Q: The target is large ribosomal subunit protein uL29 from a Planctomycetota bacterium.

Target sequence: MKITEIRALDDGDLQVQLEKLRRELFDLRVRAATESIDNPRAIREIRRTVARIITEQHQRSTQGSAS

Starting antibody Fv, with heavy (HC) and light (LC) chains each numbered sequentially: VH: EVQLQQSGTVLARPGASVKMSCEASGYTFTAYNIHWLKKRPGQGLEWIGTINPEDGTTSYNQRFKGKAKLTAVTSTSTAYMELSSLTNEDSAVYYCTRGPASSTTSFERSYWGQGTTLTVSS VL: DIQMTQTTSSLSASLGDRVTISCRASQDISGDLTWYQQKPDGTVKLLIYYASSLYSGVPSRFSGSGSGTDYSLTISNLEQEDVANYFCQQDRSTPATFGGGTKLEIK

Folding the sequences together gives this model.
């Protein structure tokens, strides 16, 4: 997911997306541990997107408190 | 403010095609997917398909493959659905809804259009 | 396809009451359940996502619970503005499918 797409989302939608990605990451890790199905590329891509969303949420928080 | 304005009521004959529109405003059009839903009386909503307006990528409910075609025009912030080979079973209210484009499988629909009524009669 | 069932089609309650609306899936959906509110004027709002997470701007008197196949929406301290149709949606398996809705009225 591109950073420009993340920056265009409303705060509520950022949180929805973050929770969705965290649940997908958990499911992938459970499958890797229990079914011997490993998808490290998908895991890495989800982690990257999660980090970008968290960074954007933090930037919005600091901009709102920087006044 | 976010709005999804759908095109007006359509009357059509069996075998025809119809193209209906969903004009978006109040947000970055390419940041959100557009989902299309069908509502017939006495039935729950049915998901038809989803389009990502940025790259035109679509996903369809298998029941509607060949029936529905989704497109989007970013310069006018408008999504379209074309229904072909119409039958009485296509008579319904059709909704467009908005969900985050960043989730490839997200169906959380934060905003909905008002609906377009299609009546197919011989 | 996963069938979503809301067995109660209508519900009547008093202001200030606590009401619970049920939704059942035909198979495990692992919490991939969304609740929507459709007001009498036709406008639809997202209330709850992932069974229990409150969408931004939704009052805290709304809560969701459940797992597996059985899910509930609870409205505490019922207010006049809560008159609406409430329906659930799963997105665990394609195609996304919806419950038939529960209409809430206030005496």
């Amino acid at each position: 997911m591109k950073i420009t797409e993340i920056r265009a989302l409303d705060d509520g939608d950022l949180q929805v997306q973050l929770e969705k990605l965290r649940r997908e990451l958990f499911d992938l890790r459970v499958r890797a541990a229990t079914e011997s199905i490993d998808n490290p590329r998908a895991i890495r891509e989800i982690r990257r997107t999660v980090a970008r969303i968290i960074t954007e949420q933090h930037q919005r928080s600091t901009q709102g408190s920087a006044s | 403010e976010v709005q999804l304005q759908q095109s007006g009521t359509v009357l059509a004959r069996p075998g025809a095609s119809v193209k209906m529109s969903c004009e978006a405003s109040g947000y970055t059009f390419t940041a959100y997917n557009i989902h299309w839903l069908k509502k017939r009386p006495g039935q729950g909503l049915e998901w038809i398909g989803t389009i990502n307006p940025e790259d035109g990528t679509t996903s369809y409910n298998q029941r509607f493959k060949g029936k529905a075609k989704l497109t989007a025009v970013t310069s006018t912030s408008t999504a379209y659905m074309e229904l072909s080979s119409l039958t009485n079973e296509d008579s319904a209210v059709y909704y467009c809804t908005r969900g985050p484009a960043s989730s490839t499988t997200s169906f959380e629909r934060s905003y909905w259009g008002q609906g377009t009524t299609l009546t197919v009669s011989s | 396809d996963i069938q979503m069932t809301q067995t109660t089609s209508s519900l009547s309650a008093s202001l200030g009451d606590r009401v619970t609306i049920s939704c059942r899936a035909s198979q495990d959906i692992s919490g991939d359940l969304t609740w929507y509110q459709q007001k009498p004027d036709g406008t639809v709002k997202l209330l709850i996502y992932y069974a229990s997470s409150l969408y931004s701007g939704v009052p805290s008197r709304f809560s969701g619970s459940g797992s597996g196949t059985d899910y509930s929406l609870t409205i505490s301290n019922l207010e006049q503005e809560d008159v609406a149709n409430y329906f659930c949606q799963q997105d665990r398996s394609t195609p996304a499918t919806f419950g038939g809705g529960t209409k809430l009225e206030i005496k």

A: All structures and effects discussed here come from computational prediction, not measurement, and real binding may differ.

Q: What does HC S102D do?

A: Predicted affinity falls. In the starting design, Ser102 of CDR-H3 hydrogen bonds to the target's Gln17. With aspartate, the complex cannot be modelled reliably, so its contacts are unknown. A negative charge may be a poor substitute for the neutral hydroxyl.

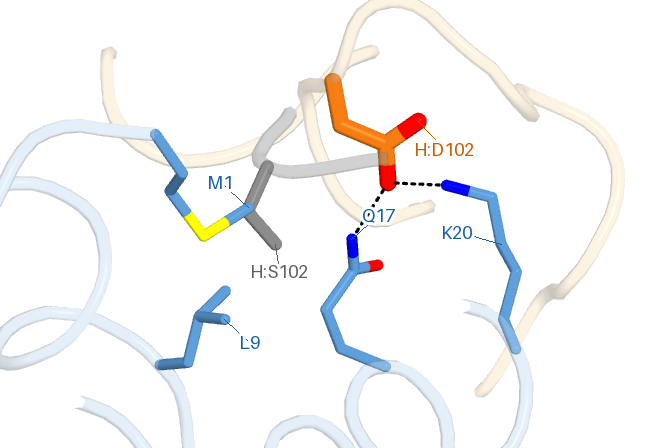
HC S102D is shown near target Leu9, Gln17 and Lys20, with the old side chain gray, the new one orange and target residues blue. Only one of the repeated predictions is pictured each time, with dashes for its possible hydrogen bonds; the text follows the consensus of the predictions, so the two can differ.

Q: And HC A31W, in CDR-H1?

A: This variant is expected to be a weaker binder. Ala31 only grazes the target's Glu5, Ala8 and Leu9. Tryptophan leaves the binding arrangement uncertain, perhaps because its large ring system does not fit there.

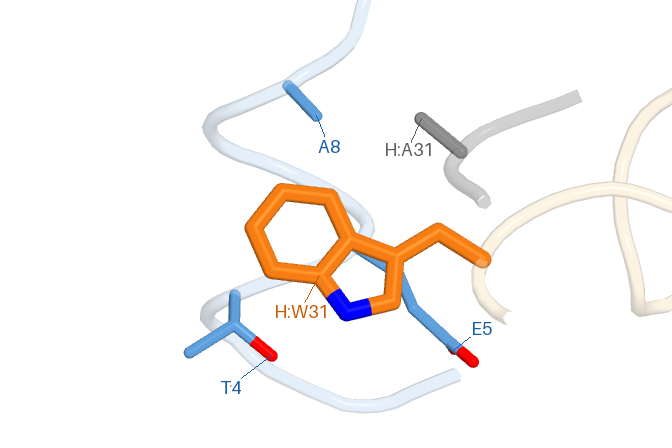
HC A31W is shown with target Thr4, Glu5 and Ala8.

Q: How does LC Y55I fare?

A: It is predicted to be deleterious. Tyr55 of CDR-L2 lies against the target's Gly12 and Val16 and hydrogen bonds to Asp13. The variant gives no dependable structure, but isoleucine lacks both the flat ring and the hydroxyl, and either could matter.

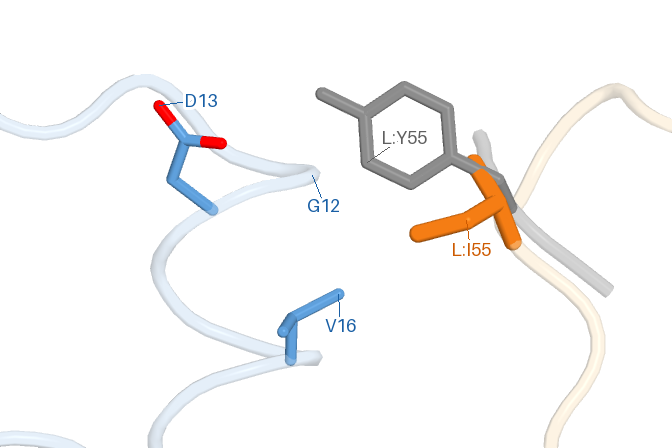
LC Y55I is shown with target Gly12, Asp13 and Val16.

Q: What about LC S53R + Y55R?

A: Predicted binding is weaker. The pair replaces Ser53, which hydrogen bonds to the target's Glu19, and the same Tyr55. Arginines might seem suited to the acidic Glu19 and Asp13, yet no trustworthy complex emerges. Losing the tyrosine is a plausible cause, though the two effects cannot be separated.

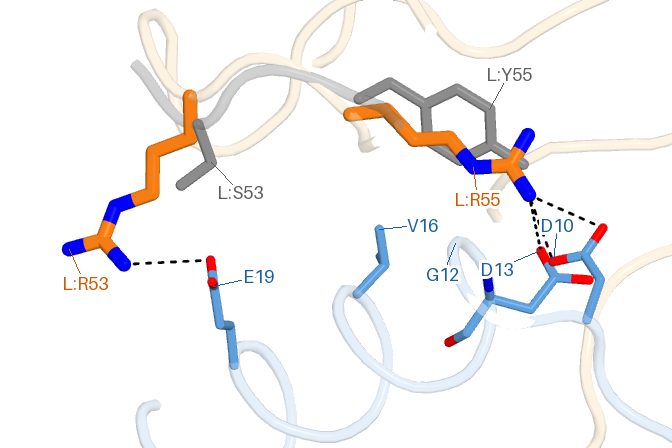
LC S53R + Y55R is shown with target Asp10, Gly12, Asp13, Val16 and Glu19.

Q: What happens with HC Y32D + LC S53T?

A: Predicted affinity drops. HC Tyr32, in CDR-H1, rests on the target's Leu9 and Asp13, and hydrogen bonds to Asp13 and the backbone of Asp10. The variant's placement is unclear, but aspartate would bring negative charge toward two target aspartates. That seems likelier to hurt than threonine, which keeps the hydroxyl of LC Ser53, although neither is tested alone.

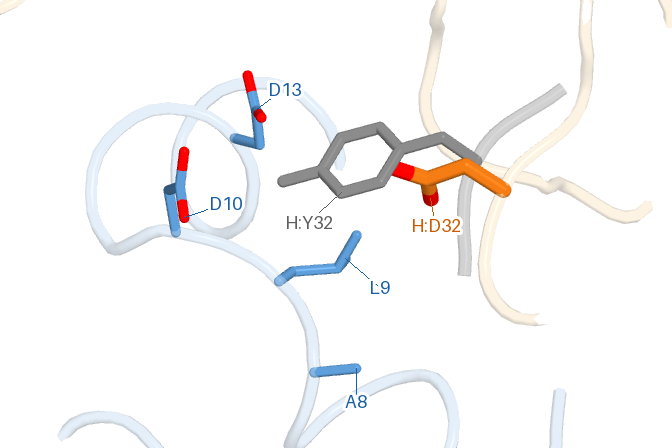
HC Y32D, from the variant laid onto the earlier design's pose, is shown with target Ala8, Leu9, Asp10 and Asp13.

Q: And HC S103W?

A: The model expects weaker binding. Ser103 of CDR-H3 has no consistent contact with the target, and the tryptophan variant is not placed with any certainty. The contacts do not explain this result.

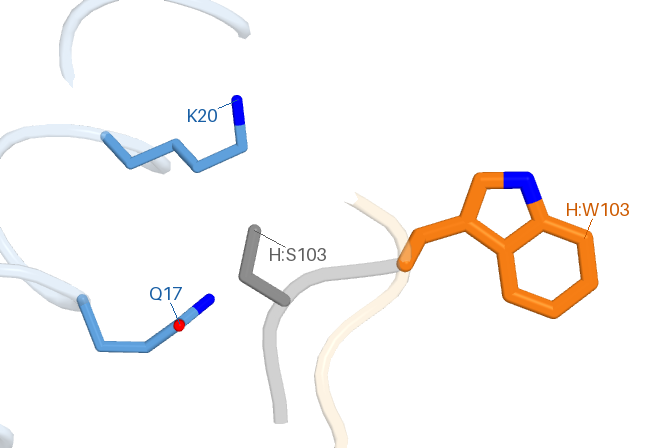
HC S103W, laid onto the earlier design's pose, is shown with target Gln17 and Lys20.

Q: What is the effect of HC R98G?

A: The replacement is predicted to be deleterious. Arg98, at the base of CDR-H3, forms salt bridges with the target's Asp10 and Asp13. No reliable complex is obtained with glycine, which cannot pair with either acid and may also loosen the loop.

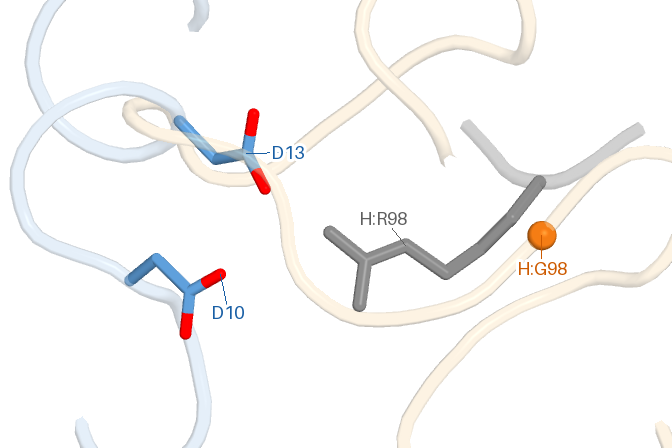
HC R98G, laid onto the earlier design's pose, is shown with target Asp10 and Asp13.

Q: How about HC E108I?

A: Predicted affinity rises, and this variant becomes the current lead. Both glutamate and isoleucine at this CDR-H3 position lie against the target's Val16, but a hydrocarbon side chain is probably the better partner for valine. Elsewhere, LC Ser30 gains a backbone hydrogen bond to the target's Arg23.

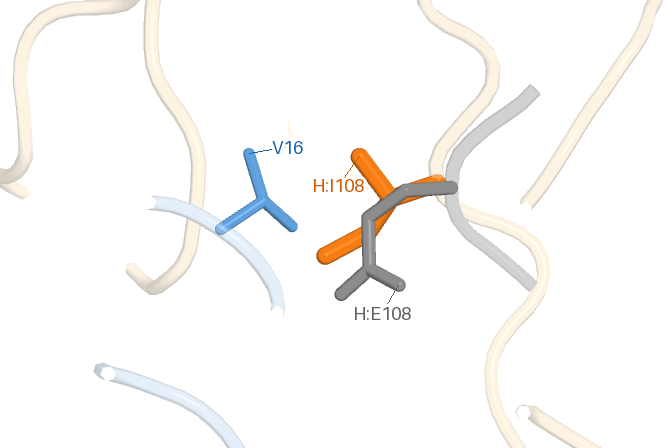
HC E108I is shown with target Val16.

Q: On that background, what does HC P100V + F107M do?

A: It is expected to be a stronger binder, and both CDR-H3 replacements join the current lead. Pro100 only brushes the target's Leu9, Asp13 and Gln17, whereas valine settles against Asp13 and Val16. Neither Phe107 nor Met107 makes a lasting target contact. HC Ala101 gains contact with Leu9, while HC Ser110 loses a hydrogen bond to Asp13. Closer nonpolar packing may explain the gain, but neither replacement can be credited alone.

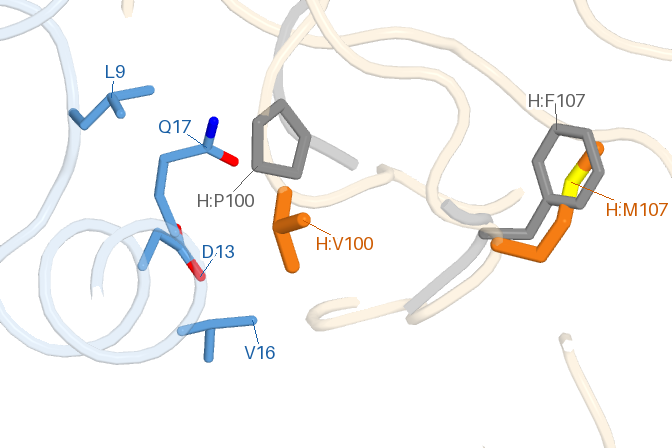
HC P100V + F107M is shown with target Leu9, Asp13, Val16 and Gln17.

Q: What about HC A31I?

A: This is predicted to be neutral, so alanine stays. Isoleucine turns a glancing contact with the target's Ala8 and Leu9 into fuller packing, but the extra contact apparently adds little.

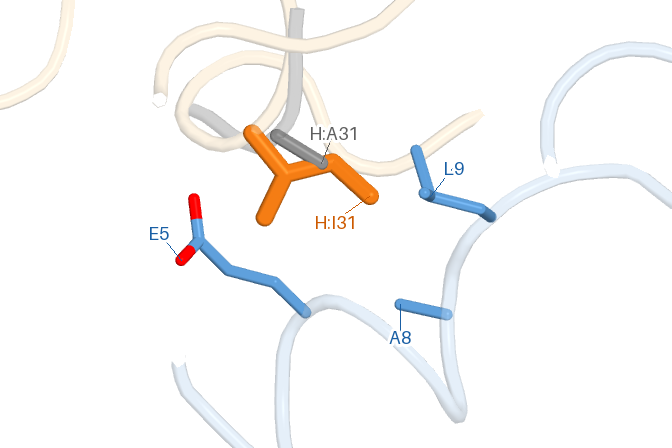
HC A31I is shown with target Glu5, Ala8 and Leu9.

Q: And HC R98K?

A: Predicted binding is stronger, making this the current lead. Lysine keeps the salt bridge to the target's Asp13 but not the one to Asp10. HC Ala31 now sits against Ala8, and HC Glu54 is no longer close to the like-charged Glu5. However, HC Ala101 loses its contact with Leu9, and LC Ser53 its hydrogen bond to Glu19. A small shift in overall fit may be responsible, though these mixed changes offer no clear explanation.

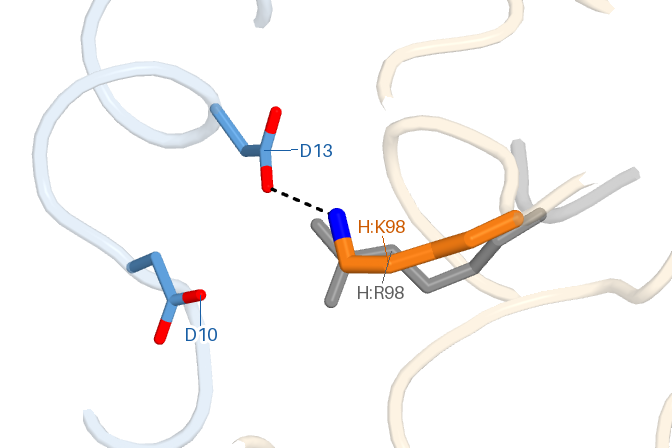
HC R98K is shown with target Asp10 and Asp13.

Q: How does HC Y32R fare?

A: Predicted affinity falls sharply. Arginine still touches the target's Leu9 and forms salt bridges with Asp10 and Asp13. It gives up the tyrosine's packing on Asp13 and its hydrogen bond to the Asp10 backbone, and HC Ala31 loses contact with Ala8. Together with the aspartate variant, this suggests the site needs tyrosine's shape and hydroxyl more than a charge of either sign.

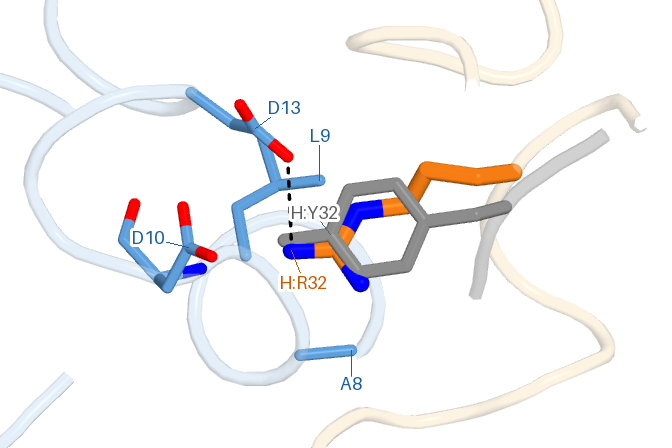
HC Y32R is shown with target Ala8, Leu9, Asp10 and Asp13.

Q: What does LC S30T do?

A: Predicted binding is essentially unchanged, and serine is kept. Both residues at this CDR-L1 position make a backbone hydrogen bond to the target's Arg23, so the added methyl group probably has little to influence.

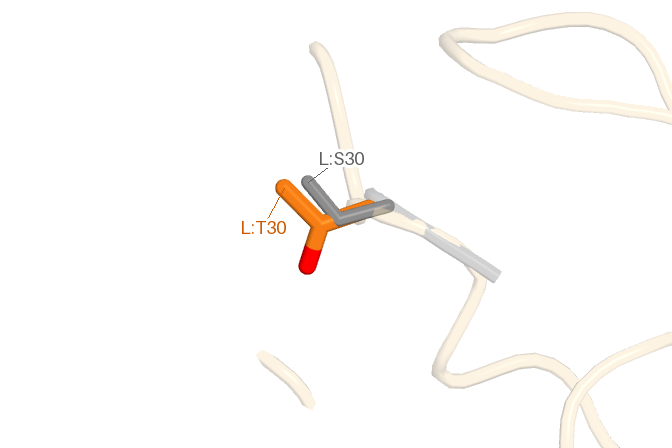
LC S30T is shown with no target residue near enough to be drawn.

Q: And LC S53A?

A: It is predicted to be neutral and is not carried forward. In the current lead, Ser53 only skims the target's Glu19, and alanine makes no regular contact. The hydroxyl appears dispensable in this background.

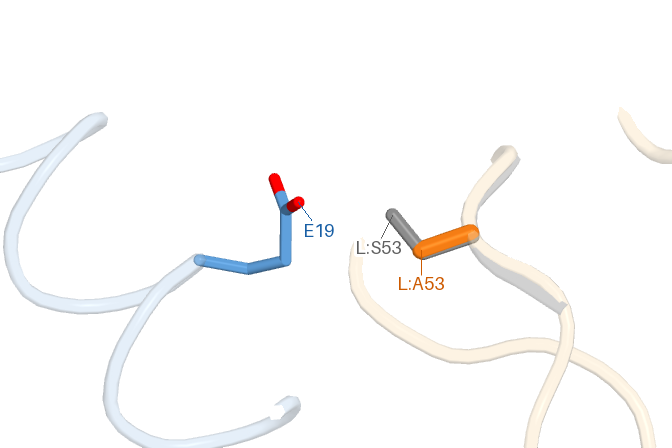
LC S53A is shown with target Glu19.

Q: What happens with HC K98R + R109K?

A: Predicted affinity stays about level, so the current lead stands. Arg98 regains the salt bridge to the target's Asp10 alongside the one to Asp13, while HC Val100 loses contact with Asp13. Neither residue at CDR-H3 position 109 engages the target consistently. The gain and loss may offset each other, but with two replacements, this does not show that lysine and arginine are equivalent at position 98.

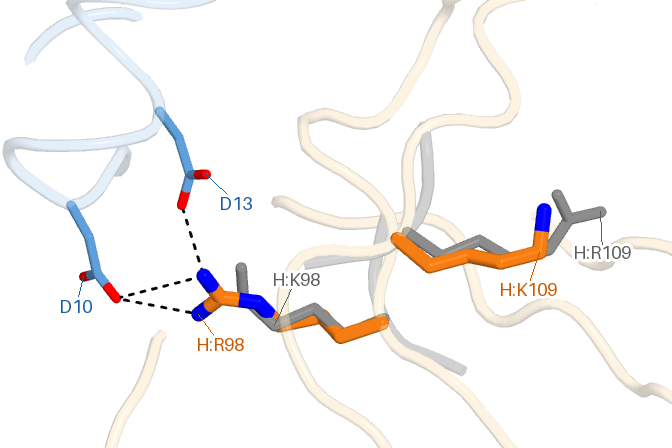
HC K98R + R109K is shown with target Asp10 and Asp13.

Q: How about HC A31F?

A: This variant is expected to be a much weaker binder. Phenylalanine touches the target's Ala8 just as alanine does, so the contacts do not account for the drop. Since tryptophan is also unfavorable here and isoleucine is tolerated, the site seems ill suited to bulky aromatic rings.

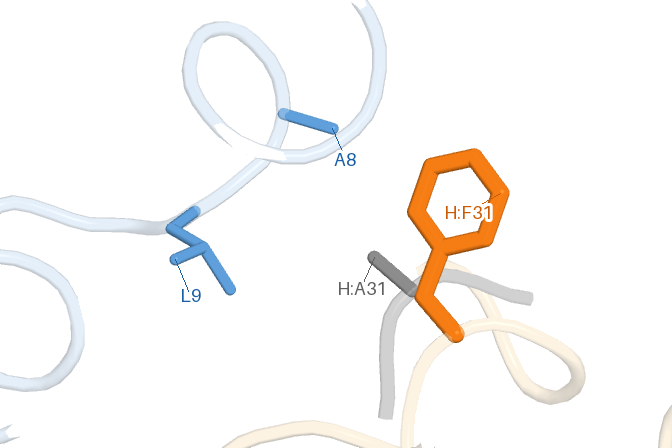
HC A31F is shown with target Ala8 and Leu9.

Q: And HC A101V?

A: Predicted binding is weaker. Alanine and valine at this CDR-H3 position both lie against the target's Gln17, but with valine, HC Ala31 loses its contact with Ala8. The branched side chain may nudge the antibody out of its preferred fit.

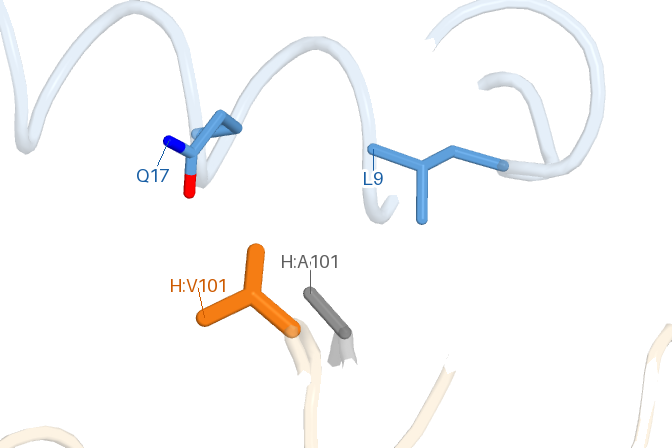
HC A101V is shown with target Leu9 and Gln17.

Q: Which design comes out best overall?

A: The one carrying HC R98K + P100V + F107M + E108I, all in CDR-H3. It is expected to be a much stronger binder than the starting design, and its interface is modelled with confidence.

Final sequence: VH: EVQLQQSGTVLARPGASVKMSCEASGYTFTAYNIHWLKKRPGQGLEWIGTINPEDGTTSYNQRFKGKAKLTAVTSTSTAYMELSSLTNEDSAVYYCTKGVASSTTSMIRSYWGQGTTLTVSS VL: DIQMTQTTSSLSASLGDRVTISCRASQDISGDLTWYQQKPDGTVKLLIYYASSLYSGVPSRFSGSGSGTDYSLTISNLEQEDVANYFCQQDRSTPATFGGGTKLEIK

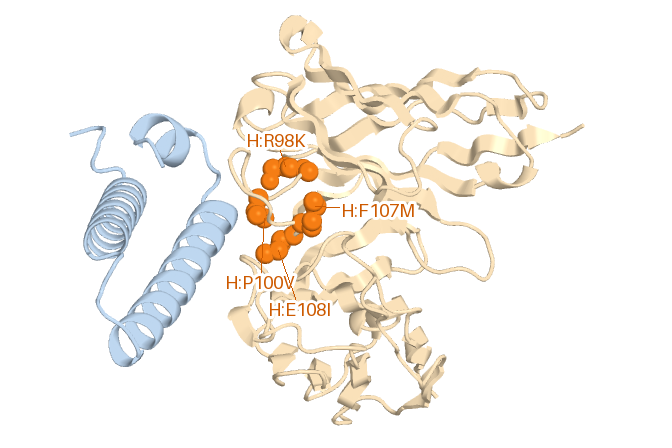
The whole final complex is shown with the target pale blue, the binder pale orange and side chains that differ from the start as orange spheres.

Q: What does this target want from a binder?

A: The predictions favor a binder that covers the target from Ala8 to Arg23, a mostly helical stretch with Leu9 and Asp10 in a loop. Asp13 is central, taking hydrogen bonds from HC Tyr32 and LC Tyr55 and a salt bridge from HC Lys98. Both tyrosines are best kept, as is a positive charge at HC 98, where lysine does better than arginine as a single replacement.

Around the target's Val16, the predictions favor nonpolar side chains: isoleucine over glutamate at HC 108, and valine at HC 100, tested only together with Met107. Further along, LC Tyr49 and Tyr50 cover Val16, Glu19, Lys20 and Arg23 between them, and LC Asp32 forms a salt bridge with Arg23, though none of these three is varied.

Alanine suits HC 31 and HC 101, while LC 30 and LC 53 tolerate the small changes tried singly. The predictions disfavor large aromatics at HC 31, tryptophan at HC 103, valine at HC 101, aspartate at HC 102, and trading HC Tyr32 or LC Tyr55 for a charged residue, even one that complements the target's acids.